# Changing a nanobody's interface with a Bacteroidales hydrolase

The target is a haloacid dehalogenase-like hydrolase from Bacteroidales, possibly one domain of it.

Target sequence: MHGGATLALAETVAGLGSMILCNPDEFVVGMQVSGNHISSAHEGDTVRAVGTIIHKGRSSHIWNVDVFTSTDKLVSSVRVVNSILKKR

Starting nanobody, numbered sequentially along the chain: QVQLQQSGGGLVQAGGSLRLSCAASGRTGKTVYQGWFRQAPGKEREFVGGIDLRRNKATYADSVRGRFTISRDDAKATVYLQMNSLKPEDTAVYYCATLPRRDEDDRLKVELIWGQGTQVTVSS

Predicted complex (target, then binder):
Amino acid sequence: MHGGATLALAETVAGLGSMILCNPDEFVVGMQVSGNHISSAHEGDTVRAVGTIIHKGRSSHIWNVDVFTSTDKLVSSVRVVNSILKKR
Amino acid sequence: QVQLQQSGGGLVQAGGSLRLSCAASGRTGKTVYQGWFRQAPGKEREFVGGIDLRRNKATYADSVRGRFTISRDDAKATVYLQMNSLKPEDTAVYYCATLPRRDEDDRLKVELIWGQGTQVTVSS
């Protein structure tokens, strides 16, 4: 698995995590993604993605998303910053 | 312990249609999202679409917008992916996914839970 693909997966997990935390009249916008690619996963491996909230603010969330192989080897560790906006 | 059971795949000619099903069972709890991903041979798993169950709002990847539609049957805890105007490029294993909330200590944790996968093959 390439580093870009793990960043995209991490953004998805963090975005969905923020959506879970938001009120119905709020929505999530990604602001920043930064990650470290630690090791490789085999093509076809079903990776595990675990998101942990680091900071839950009124208008922003910071997530850490770790991506592991199916055998729990760390592939990537990704920091994601989301903005939380109000709908009208 | 949420489990996702998929059905509905198969072989279809280009231009055809299929409907995939994703039924949640076990500790379905307060699941507020179900999504669909796909993985073609030699490619990474990519987002296809998903539905925010609280807001009843679906979003789609650009490559399928206008051709795929997500719907739901809450009584059966099932989400559907209706795939129309299928192209050979849509050939992949399709996975449904959910993101159950799990609180540990003083932190929210989430982990993507995958269904078993359903093969969709679109012949030209």

All structures, and all judgments of whether binding rises, falls or holds, are computed rather than measured.

## 1. Position 101

Changing arginine 101 to leucine gives a predicted stronger binder. In CDR3, the arginine only grazes the target's Ile20, whereas leucine rests against Ile20 and Leu21. This greasy helical surface probably suits a hydrocarbon better than a charge. The design becomes the template for further changes.

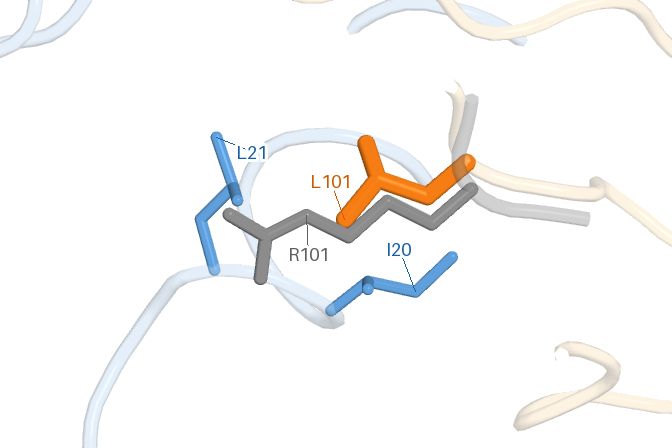
Arginine 101 to leucine near Ile20 and Leu21, with the old side chain gray, the new one orange and target residues blue. Throughout, dashed lines are the polar contacts of just the one model drawn; a bond that most other predictions lack is treated as absent in the text.

## 2. Position 33

After changing tyrosine 33 to lysine, predicted binding is greatly reduced. The CDR1 tyrosine lies against the target's Leu16 and Met19; lysine reaches Met19 and Ile20 but loses Leu16. Trading a broad ring for a charge is likely costly among these nonpolar residues. The template stays.

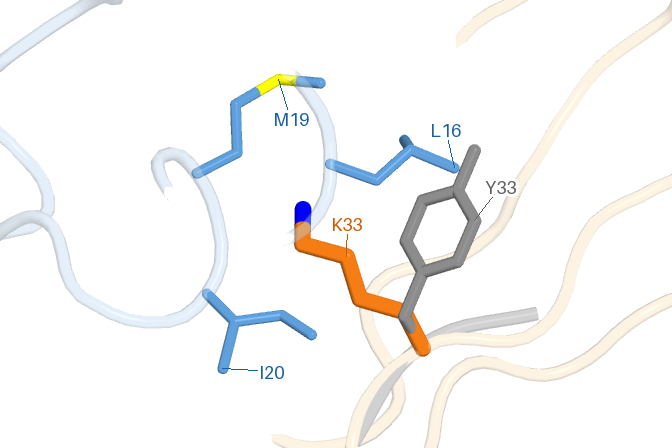
Tyrosine 33 to lysine, with the target's Leu16, Met19 and Ile20.

## 3. Position 107

With arginine 107 changed to serine, modelled binding is about as strong as the template's. The CDR3 arginine leans on the target's Thr52, while serine merely brushes Thr52 and Ile53, so the long side chain seems dispensable. The change is not kept.

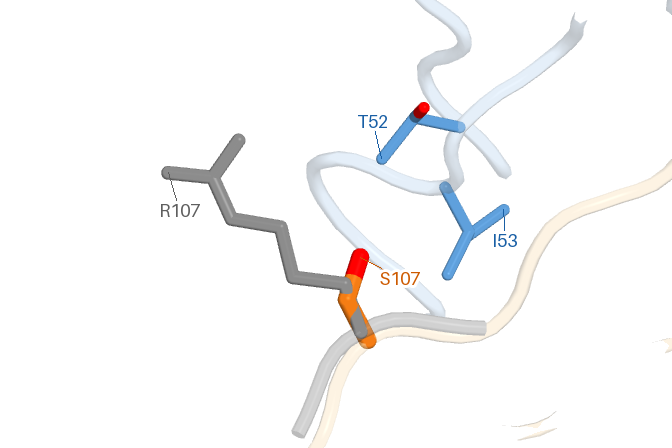
Arginine 107 to serine, with the target's Thr52 and Ile53.

## 4. Positions 32 and 109

When valine 32 to proline and lysine 109 to leucine are modelled together, the complex is essentially unaffected. Proline preserves valine's contact with the target's Ile20. Leucine only skims the target's Val50, Gly51 and Thr52, where lysine rested on Thr52. Framework contacts gained elsewhere may compensate. Neither change is kept.

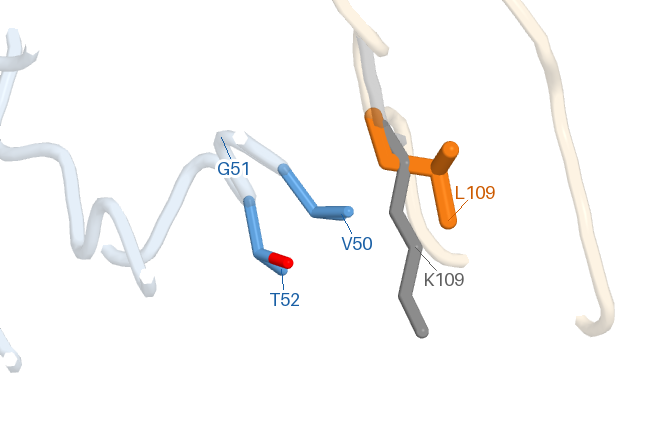
Lysine 109 to leucine, with the target's Val50, Gly51 and Thr52.

## 5. Positions 110 and 111

Changing valine 110 to asparagine and glutamate 111 to methionine sharply lowers predicted affinity. In the template's CDR3, Val110 forms a backbone hydrogen bond with the target's Gly51 and nestles against Trp63, while Glu111 makes a salt bridge to the target's Arg48. The variant cannot be placed reliably, so its contacts cannot assign blame. The template stays.

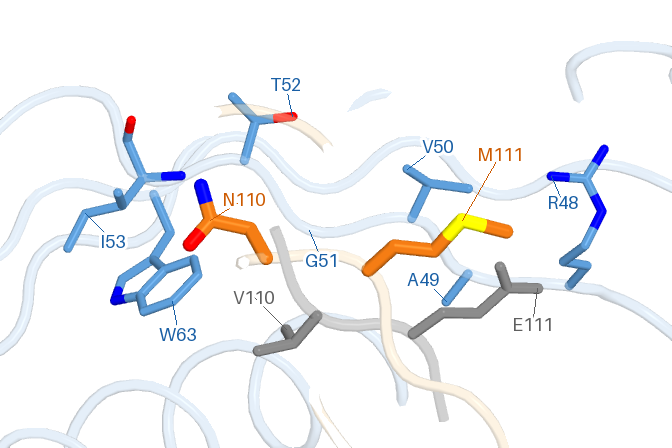
Valine 110 to asparagine and glutamate 111 to methionine, with the target's Arg48 through Ile53 and Trp63.

## 6. Position 52

Changing aspartate 52 to phenylalanine tightens the predicted grip. The template's CDR2 aspartate makes no consistent contact, but phenylalanine covers the target's Leu16, Met19 and Ile20. Burying this hydrophobic patch plausibly outweighs the binder's Tyr33 losing touch with Met19. This becomes the template.

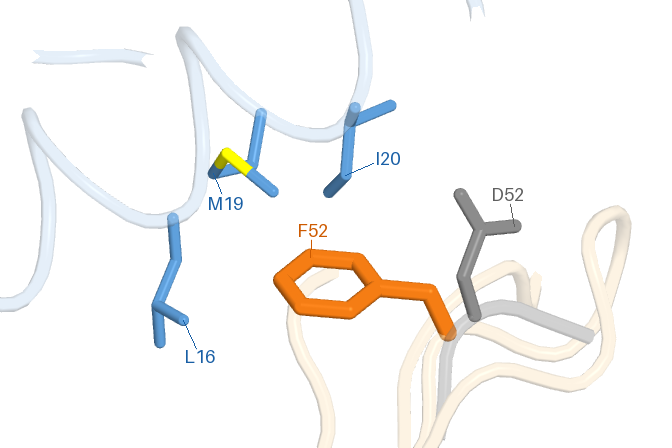
Aspartate 52 to phenylalanine, with the target's Leu16, Met19 and Ile20.

## 7. Position 112

Changing leucine 112 to isoleucine gives a binder predicted to be about equally effective. This CDR3 residue loses contact with the target's Val13 but retains its backbone hydrogen bond to Ala49, which may matter more. The template stays.

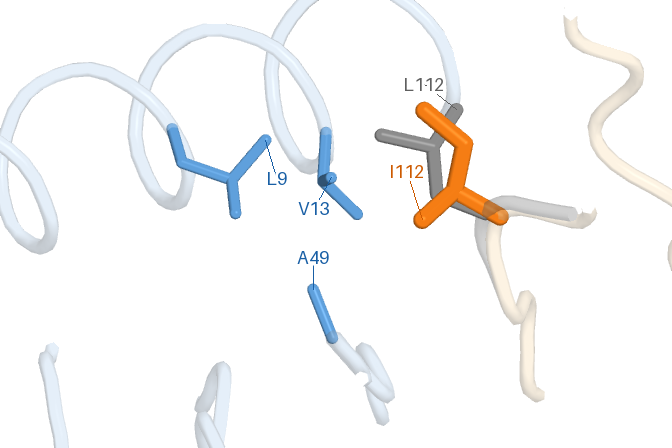
Leucine 112 to isoleucine, with the target's Leu9, Val13 and Ala49.

## 8. Positions 33 and 101

After changing tyrosine 33 to aspartate and leucine 101 to serine, predicted binding falls steeply. Tyrosine covered the target's Leu16 and Ile20, whereas aspartate scarcely reaches Ile20. Serine gives up leucine's contact with the target's Leu21. Both small polar residues probably leave greasy surface uncovered, though their shares cannot be separated. Both are discarded.

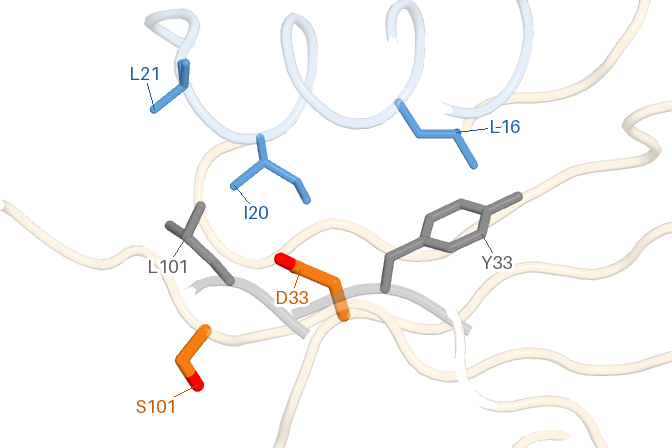
Tyrosine 33 to aspartate and leucine 101 to serine, with the target's Leu16, Ile20 and Leu21.

## 9. Position 107

With arginine 107 changed to isoleucine, computed binding roughly matches the template's. Contact with the target's Thr52 becomes marginal, as with serine, again suggesting that it contributes little. Arginine stays.

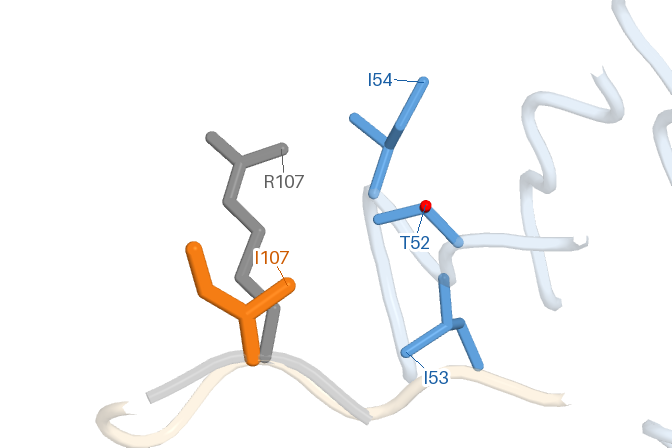
Arginine 107 to isoleucine, with the target's Thr52, Ile53 and Ile54.

## 10. Positions 57 and 109

Modelling lysine 57 to tyrosine with lysine 109 to arginine leaves the complex about as stable. In CDR2, tyrosine removes a positive charge near the target's Lys87 and meets Met19. Arginine lies on the target's Thr52, as lysine did. The contacts look helpful and do not explain the lack of gain. Neither change is kept.

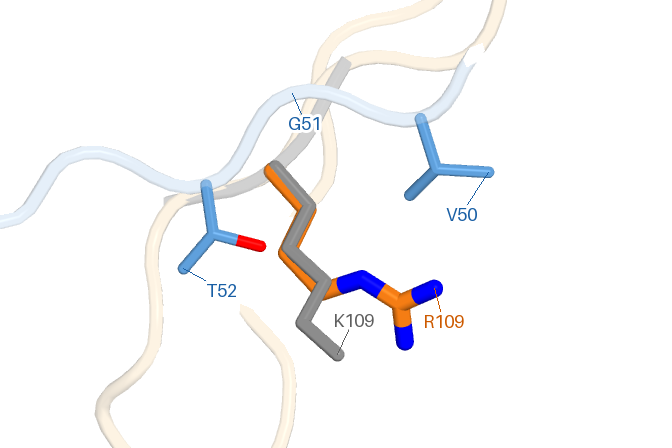
Lysine 109 to arginine, with the target's Val50, Gly51 and Thr52.

## 11. Positions 111 and 112

Changing glutamate 111 to alanine and leucine 112 to valine greatly lowers predicted affinity. Alanine loses the salt bridge to the target's Arg48 and most contact with Val50. Valine keeps the backbone bond to the target's Ala49 but loses Val13. Since isoleucine lost Val13 harmlessly, shrinking two neighbors together may be the problem. The template stays.

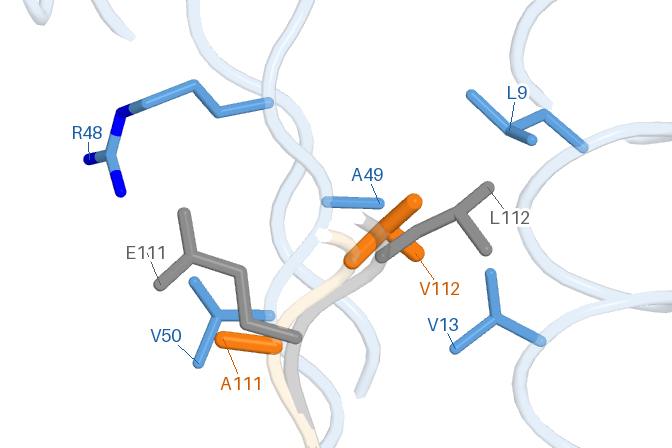
Glutamate 111 to alanine and leucine 112 to valine, with the target's Leu9, Val13, Arg48, Ala49 and Val50.

## 12. Positions 99 and 107

Changing leucine 99 to tyrosine and arginine 107 to tryptophan makes the predicted grip far looser. Leu99, in CDR3, touches the target's Leu16 and Ile20; tyrosine adds Val13 and Gly17, hydrogen bonding to Val13's backbone. Tryptophan leaves the target's Thr52 for Leu21 and Lys56. Either ring could be crowding the interface despite the added contacts. Both are discarded.

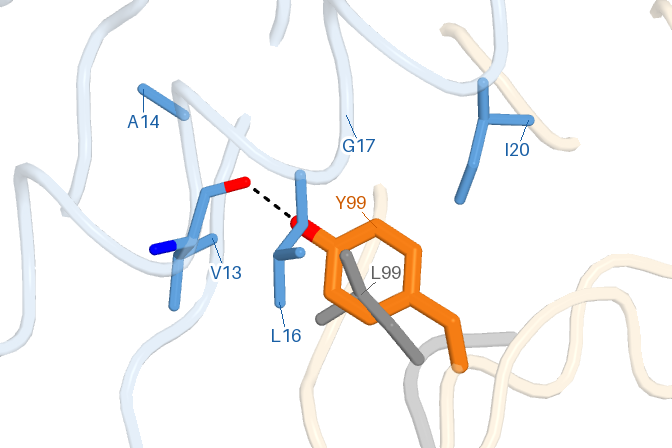
Leucine 99 to tyrosine, with the target's Val13, Ala14, Leu16, Gly17 and Ile20.

## 13. Position 101

Changing leucine 101 to tyrosine gives a predicted weaker binder. Tyrosine finds no lasting contact to replace leucine's with the target's Leu21, and the binder's Leu99 loses the target's Ile20. The site appears to prefer a compact hydrophobic side chain. Leucine stays.

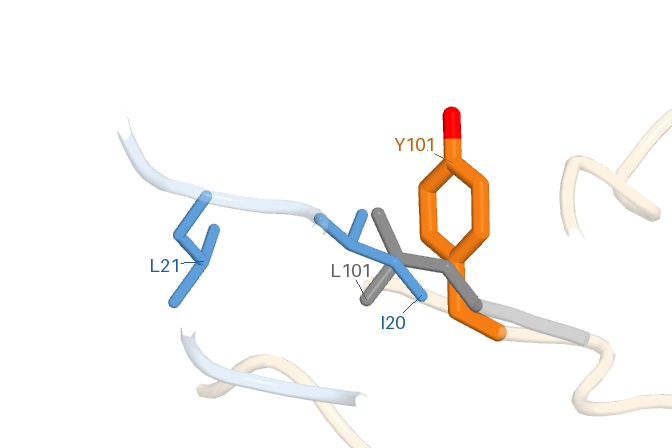
Leucine 101 to tyrosine, with the target's Ile20 and Leu21.

## 14. Position 111

After changing glutamate 111 to methionine, predicted binding is about unchanged. The salt bridge to the target's Arg48 disappears, but contact with Val50 remains, and the binder's Leu112 gains contacts with the target's Leu9 and Ala49. The charge thus seems optional, which points toward Asn110 as the trouble in design 5. The template stays.

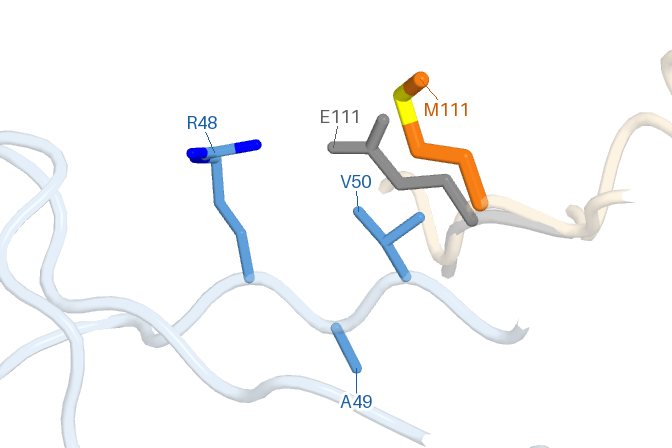
Glutamate 111 to methionine, with the target's Arg48, Ala49 and Val50.

## 15. Position 99

With leucine 99 changed to phenylalanine, modelled binding is much weaker than the template's. Like tyrosine, the ring adds the target's Val13 and Gly17 to Leu16 and Ile20. Meanwhile, the binder's Leu112 loses its backbone bond to the target's Ala49. A ring here may wedge CDR3 out of position, which would also fit design 12. Leucine stays.

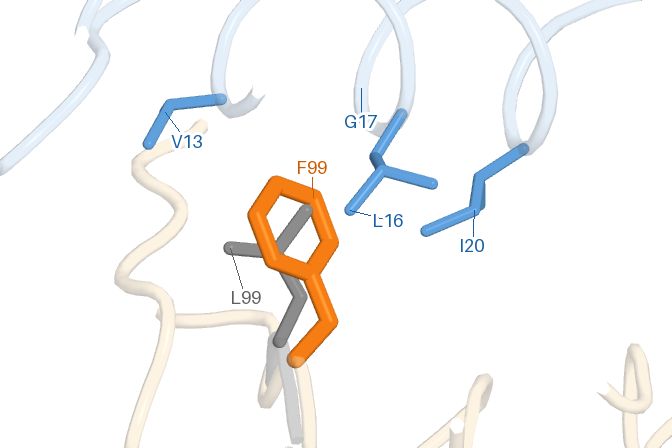
Leucine 99 to phenylalanine, with the target's Val13, Leu16, Gly17 and Ile20.

## 16. Positions 52 and 107

When phenylalanine 52 to asparagine and arginine 107 to isoleucine are modelled, the complex is destabilized. Asparagine abandons the target's Leu16 and Ile20 and only grazes Met19; isoleucine loosens contact with Thr52. Because Ile107 alone was neutral, losing the ring is the likely cause. The template stays.

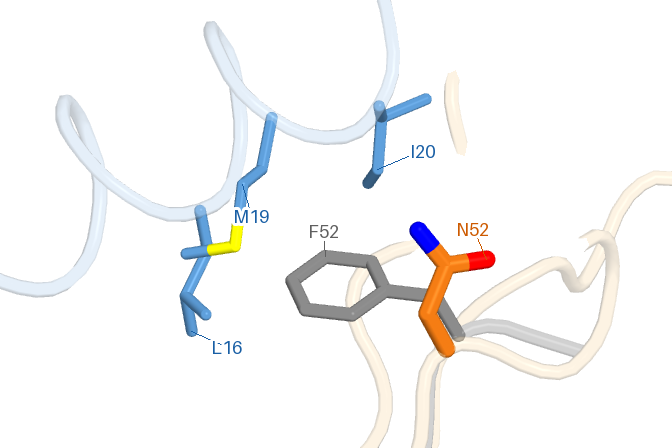
Phenylalanine 52 to asparagine, with the target's Leu16, Met19 and Ile20.

## 17. Positions 33 and 110

Changing tyrosine 33 to arginine and valine 110 to threonine drastically lowers predicted affinity. No dependable binding arrangement emerges, so the new contacts are unknown. Arginine replaces a ring that faced the target's Leu16 and Ile20, and threonine adds a hydroxyl where valine met Gly51 and Trp63. Either could be unwelcome on nonpolar surface. Both are discarded.

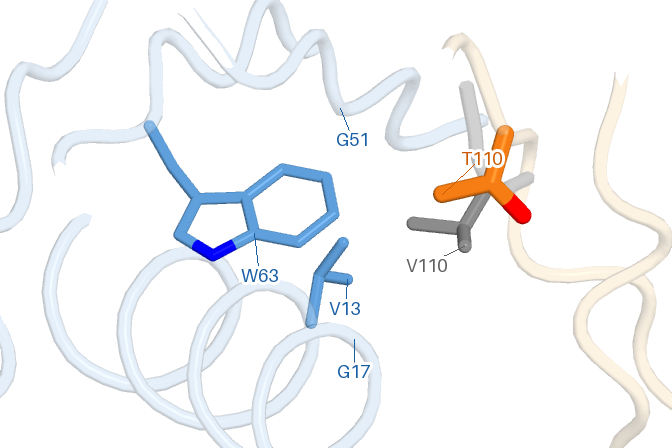
Valine 110 to threonine, with the target's Val13, Gly17, Gly51 and Trp63.

## 18. Positions 33 and 103

Changing tyrosine 33 to tryptophan and aspartate 103 to arginine makes the predicted grip tighter. Tryptophan keeps the target's Leu16 and Ile20, perhaps covering them more fully. Neither residue at CDR3 position 103 touches the target consistently. In the framework, Phe47 gains the target's Thr12, and Trp114 gains Thr46 and a hydrogen bond to Val47's backbone. Neither change can be credited alone, and both are kept.

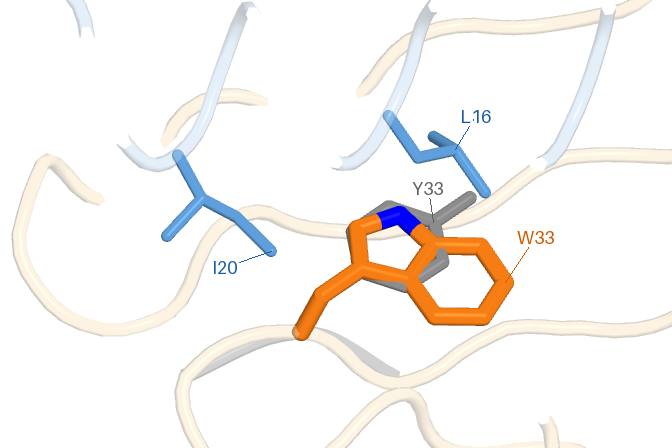
Tyrosine 33 to tryptophan, with the target's Leu16 and Ile20.

## What the predictions favor

Design 18 is the best overall, carrying Trp33, Phe52, Leu101 and Arg103. Its interface is modelled with confidence, and it is predicted to bind far better than the starting nanobody.

Final sequence: QVQLQQSGGGLVQAGGSLRLSCAASGRTGKTVWQGWFRQAPGKEREFVGGIFLRRNKATYADSVRGRFTISRDDAKATVYLQMNSLKPEDTAVYYCATLPLRREDDRLKVELIWGQGTQVTVSS

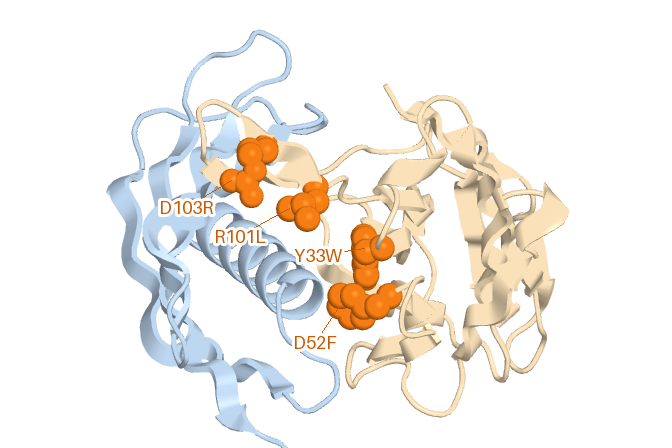
The final complex, with the target pale blue, the binder pale orange and side chains that differ from the start as orange spheres.

On the target's helical patch of Leu16, Met19, Ile20 and Leu21, the predictions favor hydrophobic cover: aromatic rings at binder positions 33 and 52, and leucines at 99 and 101.

Along the target's strand, they favor preserving the backbone hydrogen bonds from binder Leu108, Val110 and Leu112 to Ile53, Gly51 and Ala49. Valine is the safest choice at 110, and position 111 accepts glutamate or methionine, both long enough to lie on the target's Val50. Binder positions 107 and 109 appear more forgiving.

The predictions argue against charge at 33, small polar residues at 52, rings at 99 or 101 and, from paired changes only, polarity at 110 or shrinking 111 and 112 together.